# Side-chain choices in a minibinder for shikimate kinase

The target is shikimate kinase from Flaviflexus, an enzyme of the pathway that supplies aromatic amino acids. The binding site spans helices and loops, mixing nonpolar side chains with charged groups and exposed backbone.

Target sequence: MIILVGPPGTGVRELVTILESRGRTTVDSDRLAEEREGMPLSDLAISGGPTRYAEAERDAALAALDSGADIVVLGSGALGNAEGDDQGAAVRSRIDHAIAAGATKVFLTAAPKQLLDRSGLNVPRSVAIGSPRSMYLTQLKSRSPLYEADAAVVDTTDGDWEALADQIETL

Starting binder, a helical protein of 66 residues: SKELEEAYRRLEYIYMAVVMSGTEQAKRTAERLLERLSKEPAMRRLLRESKAARDLWKAIEEELAR

Every structure here is a prediction, and each mutation's effect on binding is computed from the modelled interface rather than measured. Each design is built on the current lead, initially the starting binder, and compared with it.

## E12M/Q25Y

Problem: Binder E12, in helix 1, rests against target M135. Binder Q25, in helix 2, touches target P40 and hydrogen-bonds to target D43. What does E12M/Q25Y do?

Solution: Computed binding goes down sharply, and the pair is dropped. The binder cannot be placed reliably, so contacts cannot show which mutation is responsible.

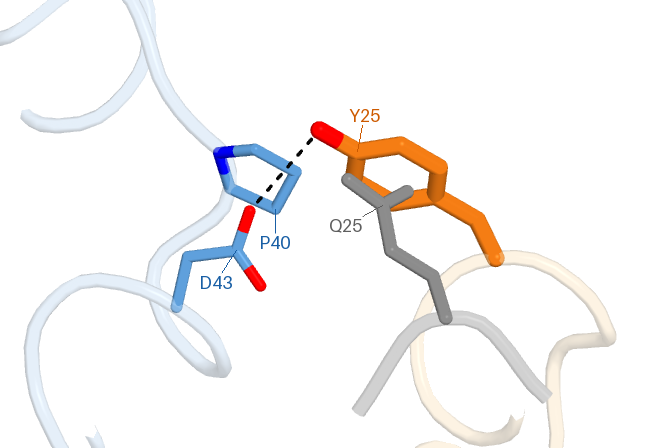
Q25Y beside target P40 and D43, with the old side chain gray, the new one orange and target residues blue. The close-ups each come from a single predicted structure, whose polar contacts are dashed; the discussion ignores those that don't recur across predictions.

## A30I/A59S

Problem: Binder A30, in helix 2, lies against target I46, while A59 in binder helix 4 has no stable contact. How does A30I/A59S fare?

Solution: It is predicted to be very harmful and is discarded. No dependable bound arrangement emerges. Isoleucine may crowd target I46, though the serine could also contribute.

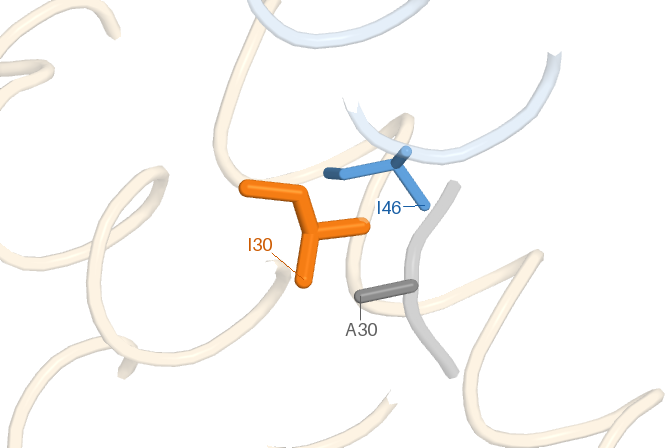
A30I beside target I46.

## T23H

Problem: T23, in a binder loop, grazes target S42. What follows from T23H?

Solution: Computed binding goes down, so threonine stays. Histidine finds no lasting partner, and binder R10 loses its hydrogen bonds to the backbone of target I46 and S47. The loop may influence how helix 1 sits.

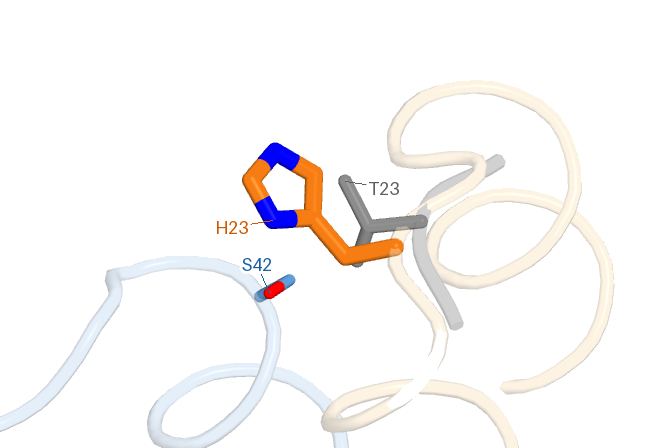
T23H near target S42.

## R10H

Problem: Binder R10, in helix 1, hydrogen-bonds to the backbone of target I46 and S47. What happens with R10H?

Solution: Computed binding goes up greatly, making this the current lead. Histidine keeps the bond to target I46 and lies against target G49 and P50. Binder R9, I14 and Y15 gain contacts with target P50, I46 and M135 respectively, although binder Y13 leaves target G49. A compact ring probably fits this glycine and proline surface more closely than a long, flexible arginine.

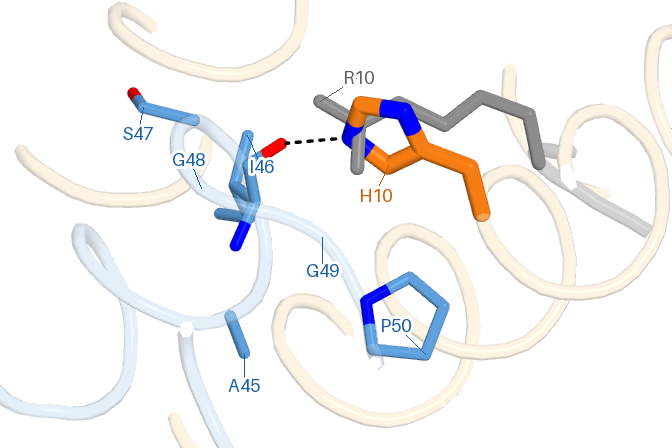
R10H with target residues A45 through P50.

## Q25I

Problem: Binder Q25 touches target D43 and hydrogen-bonds to it. What is the effect of Q25I?

Solution: The mutation is predicted to be harmful and is not kept. Isoleucine only brushes target D43, which also loses its hydrogen bond with binder T29. The likely cost is a carboxylate deprived of polar partners.

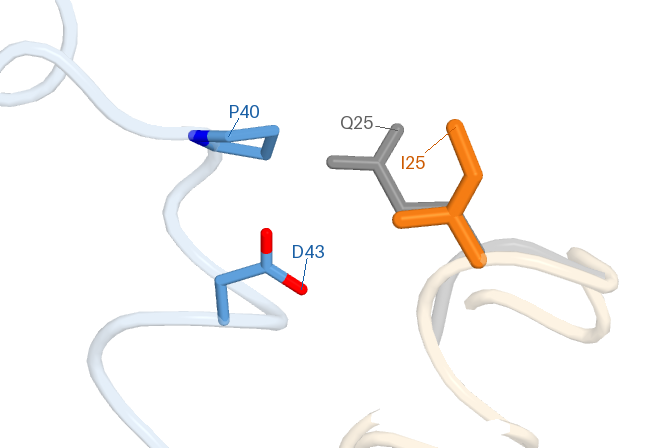
Q25I with target P40 and D43.

## L56M

Problem: Binder L56, in helix 4, contacts target I129. How does L56M compare?

Solution: Computed binding holds steady, and leucine stays. Methionine touches target M135 instead, apparently trading one nonpolar contact for another of similar worth.

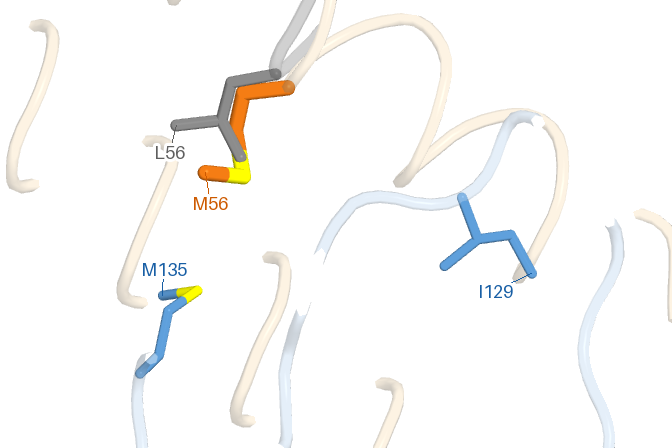
L56M with target I129 and M135.

## R44Q

Problem: Binder R44, in helix 3, has no consistent target contact. What does R44Q do?

Solution: It is predicted to be harmless, and the current lead stands. Glutamine also finds no partner, suggesting that this charge matters little to the interface.

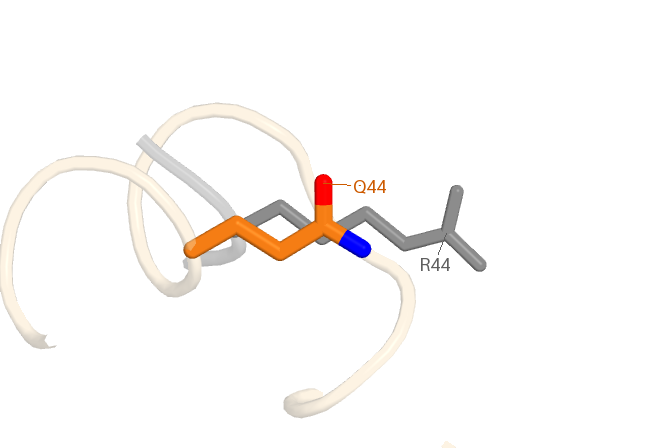
R44Q, with no target residue near enough to draw.

## L33F/E63D

Problem: Binder L33, in helix 2, touches target I46, and binder E63, in helix 4, forms a salt bridge with target R125. What comes of L33F/E63D?

Solution: The pair is predicted to be helpful, and both mutations carry forward. Phenylalanine reaches target S47 as well as I46, and aspartate keeps the salt bridge, though binder R66 loses its hydrogen bond to the backbone of target P124. The added contact may help, but this design cannot separate the two mutations.

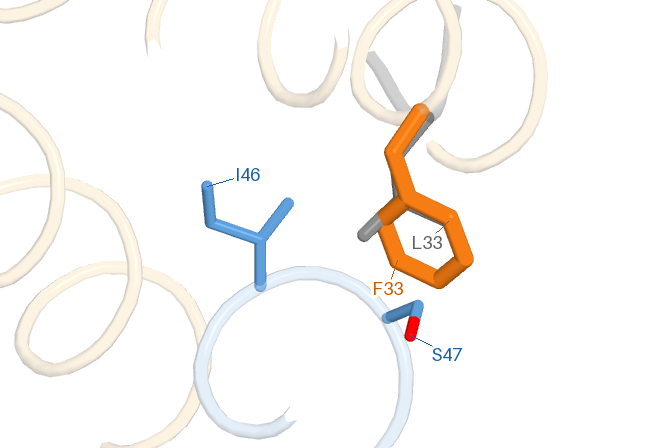
L33F with target I46 and S47.

## A17Y/A30Y

Problem: Binder A17, in helix 1, sits against target S42 and I46, and binder A30 meets the same isoleucine. How does A17Y/A30Y fare?

Solution: Computed binding goes down steeply, so both alanines remain. Binder Y17 touches target S42, A45 and Y53, hydrogen-bonding to the last, and binder Y30 touches target I46. However, binder T29 loses its hold on target D43 and I46. The large rings plausibly wedge helix 2 away despite making contacts of their own.

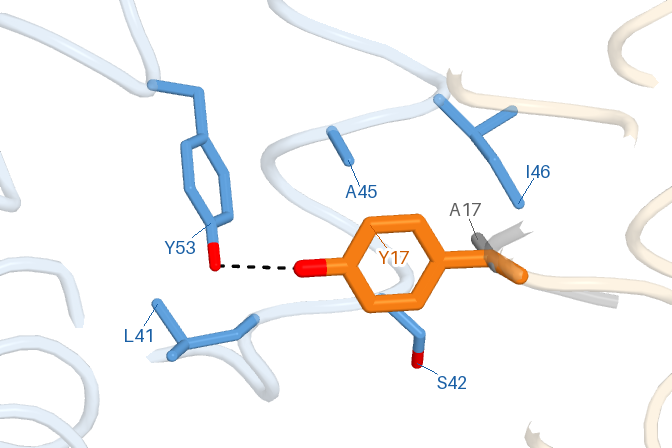
A17Y among target L41, S42, A45, I46 and Y53.

## E12D/S21N

Problem: In binder helix 1, E12 contacts target M135 and S21 skims target S42. What does E12D/S21N bring?

Solution: This design is predicted to be very harmful and is set aside. Aspartate still meets target M135, asparagine settles against target S42, and binder Y13 gains target A45. These contacts do not explain the loss.

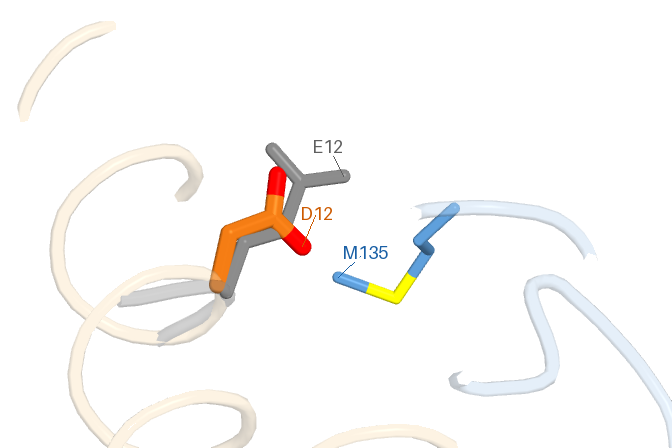
E12D beside target M135.

## R9W

Problem: Binder R9, in helix 1, leans on target P50. What happens with R9W?

Solution: Computed binding goes down, and arginine is retained. Tryptophan also contacts target P50, and binder Y13 picks up target A45. Aromatic rings often pair well with proline, and the contacts leave this decline unexplained.

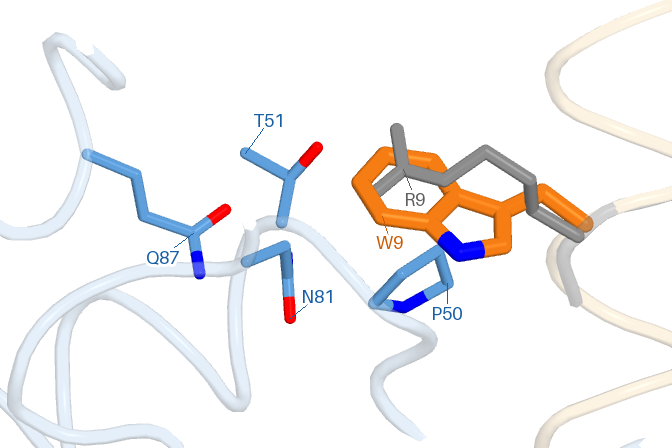
R9W with target P50, T51, N81 and Q87.

## F33L

Problem: Binder F33 spans target I46 and S47. What does F33L do with binder D63 still in place?

Solution: The reversal is predicted to be harmful, so the current lead is unchanged. Leucine keeps target I46 but loses S47, while binder Q25 gains packing against target D43. This isolates an advantage of phenylalanine over leucine, possibly from engaging target S47.

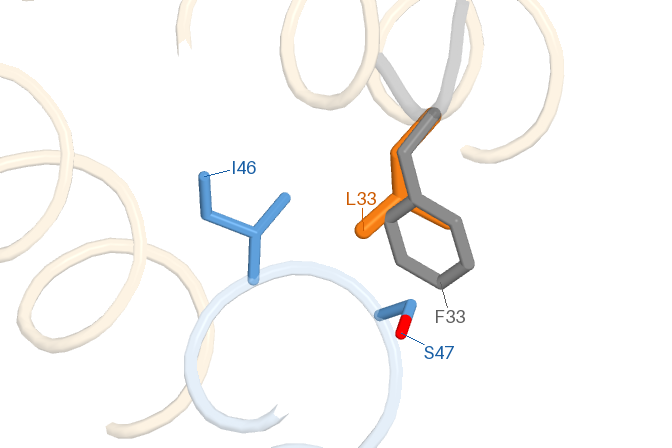
F33L with target I46 and S47.

## M16L/T29H

Problem: Binder M16, in helix 1, lies against target P132 and M135. Binder T29 touches target D43 and I46, hydrogen-bonding to the aspartate. How does M16L/T29H compare?

Solution: Computed binding goes down, and neither mutation is kept. Both new residues retain their packing partners, but histidine lacks the hydrogen bond. That loss may outweigh added contacts elsewhere with target M135 and R125, although leucine could share the blame.

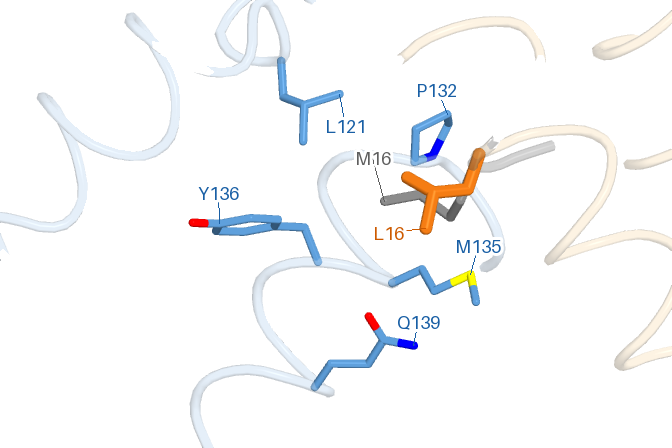
M16L among target L121, P132, M135, Y136 and Q139.

## F33T/L64I

Problem: Binder F33 contacts target I46 and S47, while L64 in binder helix 4 has no regular target partner. What results from F33T/L64I?

Solution: Computed binding goes up, and this becomes the current lead. Threonine touches only target I46, and binder I64 has no stable contact. Binder R36 now hydrogen-bonds to the backbone of target S47, while binder M16 and Q25 gain packing against target L121 and D43 respectively. A smaller residue may let helix 2 engage target S47 another way, but either mutation could drive the gain.

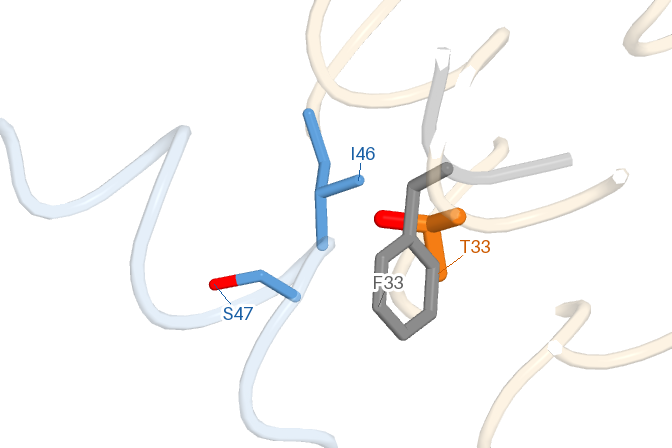
F33T with target I46 and S47.

## Q25N

Problem: Binder Q25 both presses against target D43 and hydrogen-bonds to it. What does Q25N do?

Solution: It is predicted to be harmless, and glutamine stays. Asparagine packs less but keeps the hydrogen bond, which appears to be the more important interaction.

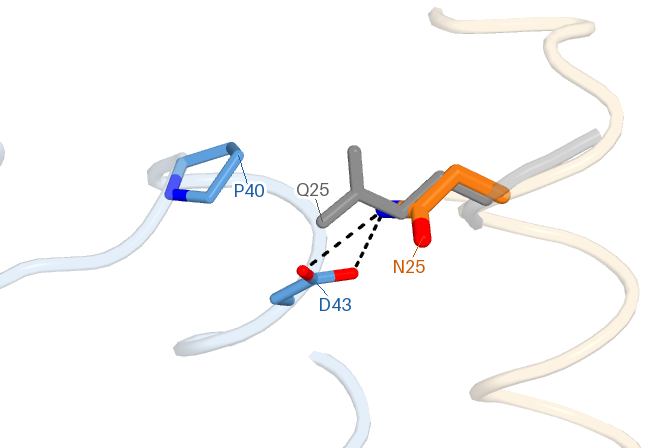
Q25N with target P40 and D43.

## Y15F

Problem: Binder Y15, in helix 1, rests on target P132. How does Y15F fare?

Solution: Computed binding is about level, so tyrosine remains. Phenylalanine touches target P132 and M135, while binder M16 and D63 lose packing with target L121 and R125 respectively. The hydroxyl seems dispensable.

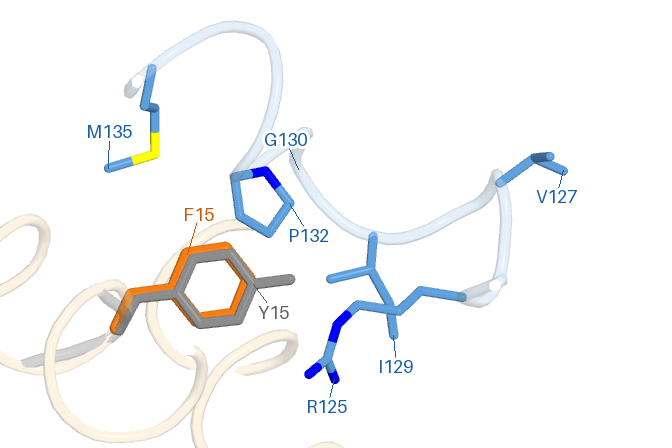
Y15F with nearby target residues, including R125, P132 and M135.

## E12Q/Q25R

Problem: Binder E12 touches target M135, and binder Q25 hydrogen-bonds to target D43. What follows from E12Q/Q25R?

Solution: The pair is predicted to be harmless but is not adopted. Glutamine keeps the contact with target M135. Arginine touches target P40 and forms a salt bridge with target D43, and binder M16 gains target Y136. A salt bridge may be worth no more than a neutral hydrogen bond here, since charged groups pay more to shed water.

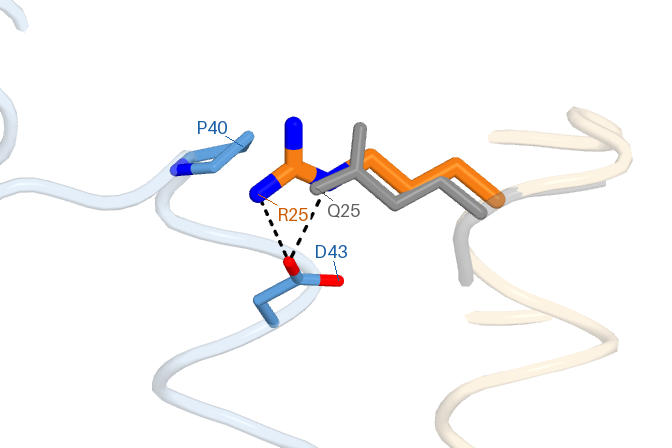
Q25R with target P40 and D43.

## Y8F/A17I

Problem: In binder helix 1, Y8 just reaches target I129, and A17 contacts target S42 and I46. What is the effect of Y8F/A17I?

Solution: Computed binding goes down, and the pair is dropped. Phenylalanine has no lasting contact, while isoleucine adds target A45. Binder H10 and T33 also gain contacts, but binder M20 loses target P8. Extra bulk at position 17 may shift helix 1, though that mutation is not tested alone.

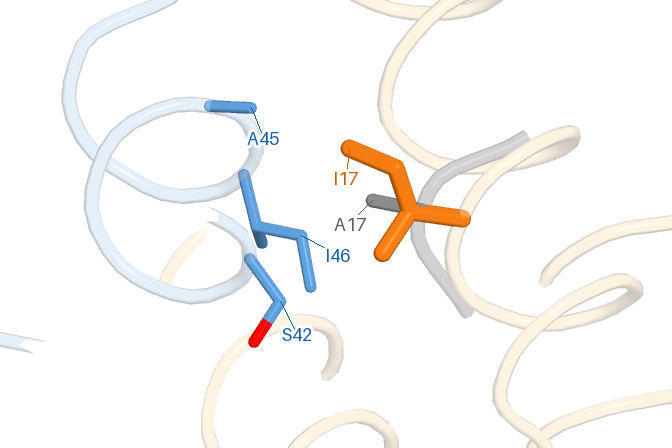
A17I with target S42, A45 and I46.

## What this target wants from a binder

The best design carries R10H/L33T/E63D/L64I relative to the start, with far better computed binding and a confidently predicted interface.

Final sequence: SKELEEAYRHLEYIYMAVVMSGTEQAKRTAERTLERLSKEPAMRRLLRESKAARDLWKAIEEDIAR

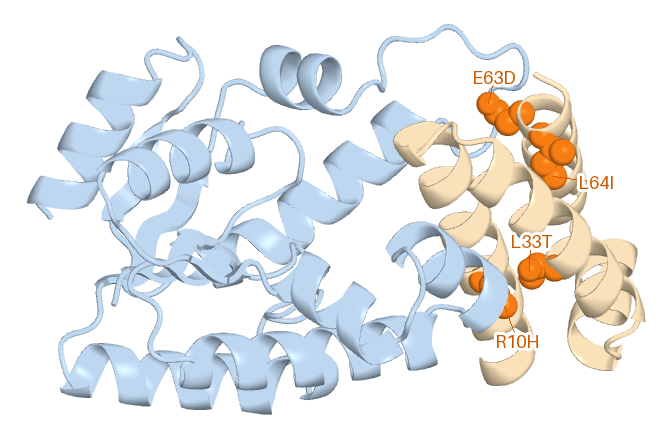
The whole final complex, with the target pale blue, the binder pale orange and side chains that differ from the start as orange spheres.

The predictions favor a close fit around target I46, supplied by binder I14, A17, A30 and T33. Histidine at binder position 10 gives the clearest single gain, combining a backbone hydrogen bond with packing against target G49 and P50. Position 33 follows no simple size rule: the favored designs engage target S47, through either binder F33 or binder R36 alongside T33.

At target D43, the models favor hydrogen-bond donors: threonine at binder position 29, and glutamine, asparagine or arginine at 25. Binder Y15, M16, V19 and M20 cover the nonpolar surface of target P8, L121, P132 and M135, while an acidic residue at binder position 63 pairs with target R125.

The predictions argue against isoleucine at binder position 25, histidine at 23 and tryptophan at 9. Paired mutations also suggest, less firmly, avoiding larger residues at 17 and 30 and preserving the hydrogen bond from 29. Extra contacts alone do not reliably raise computed binding, so the safer choice is a side chain that fits without displacing its neighbors' interactions.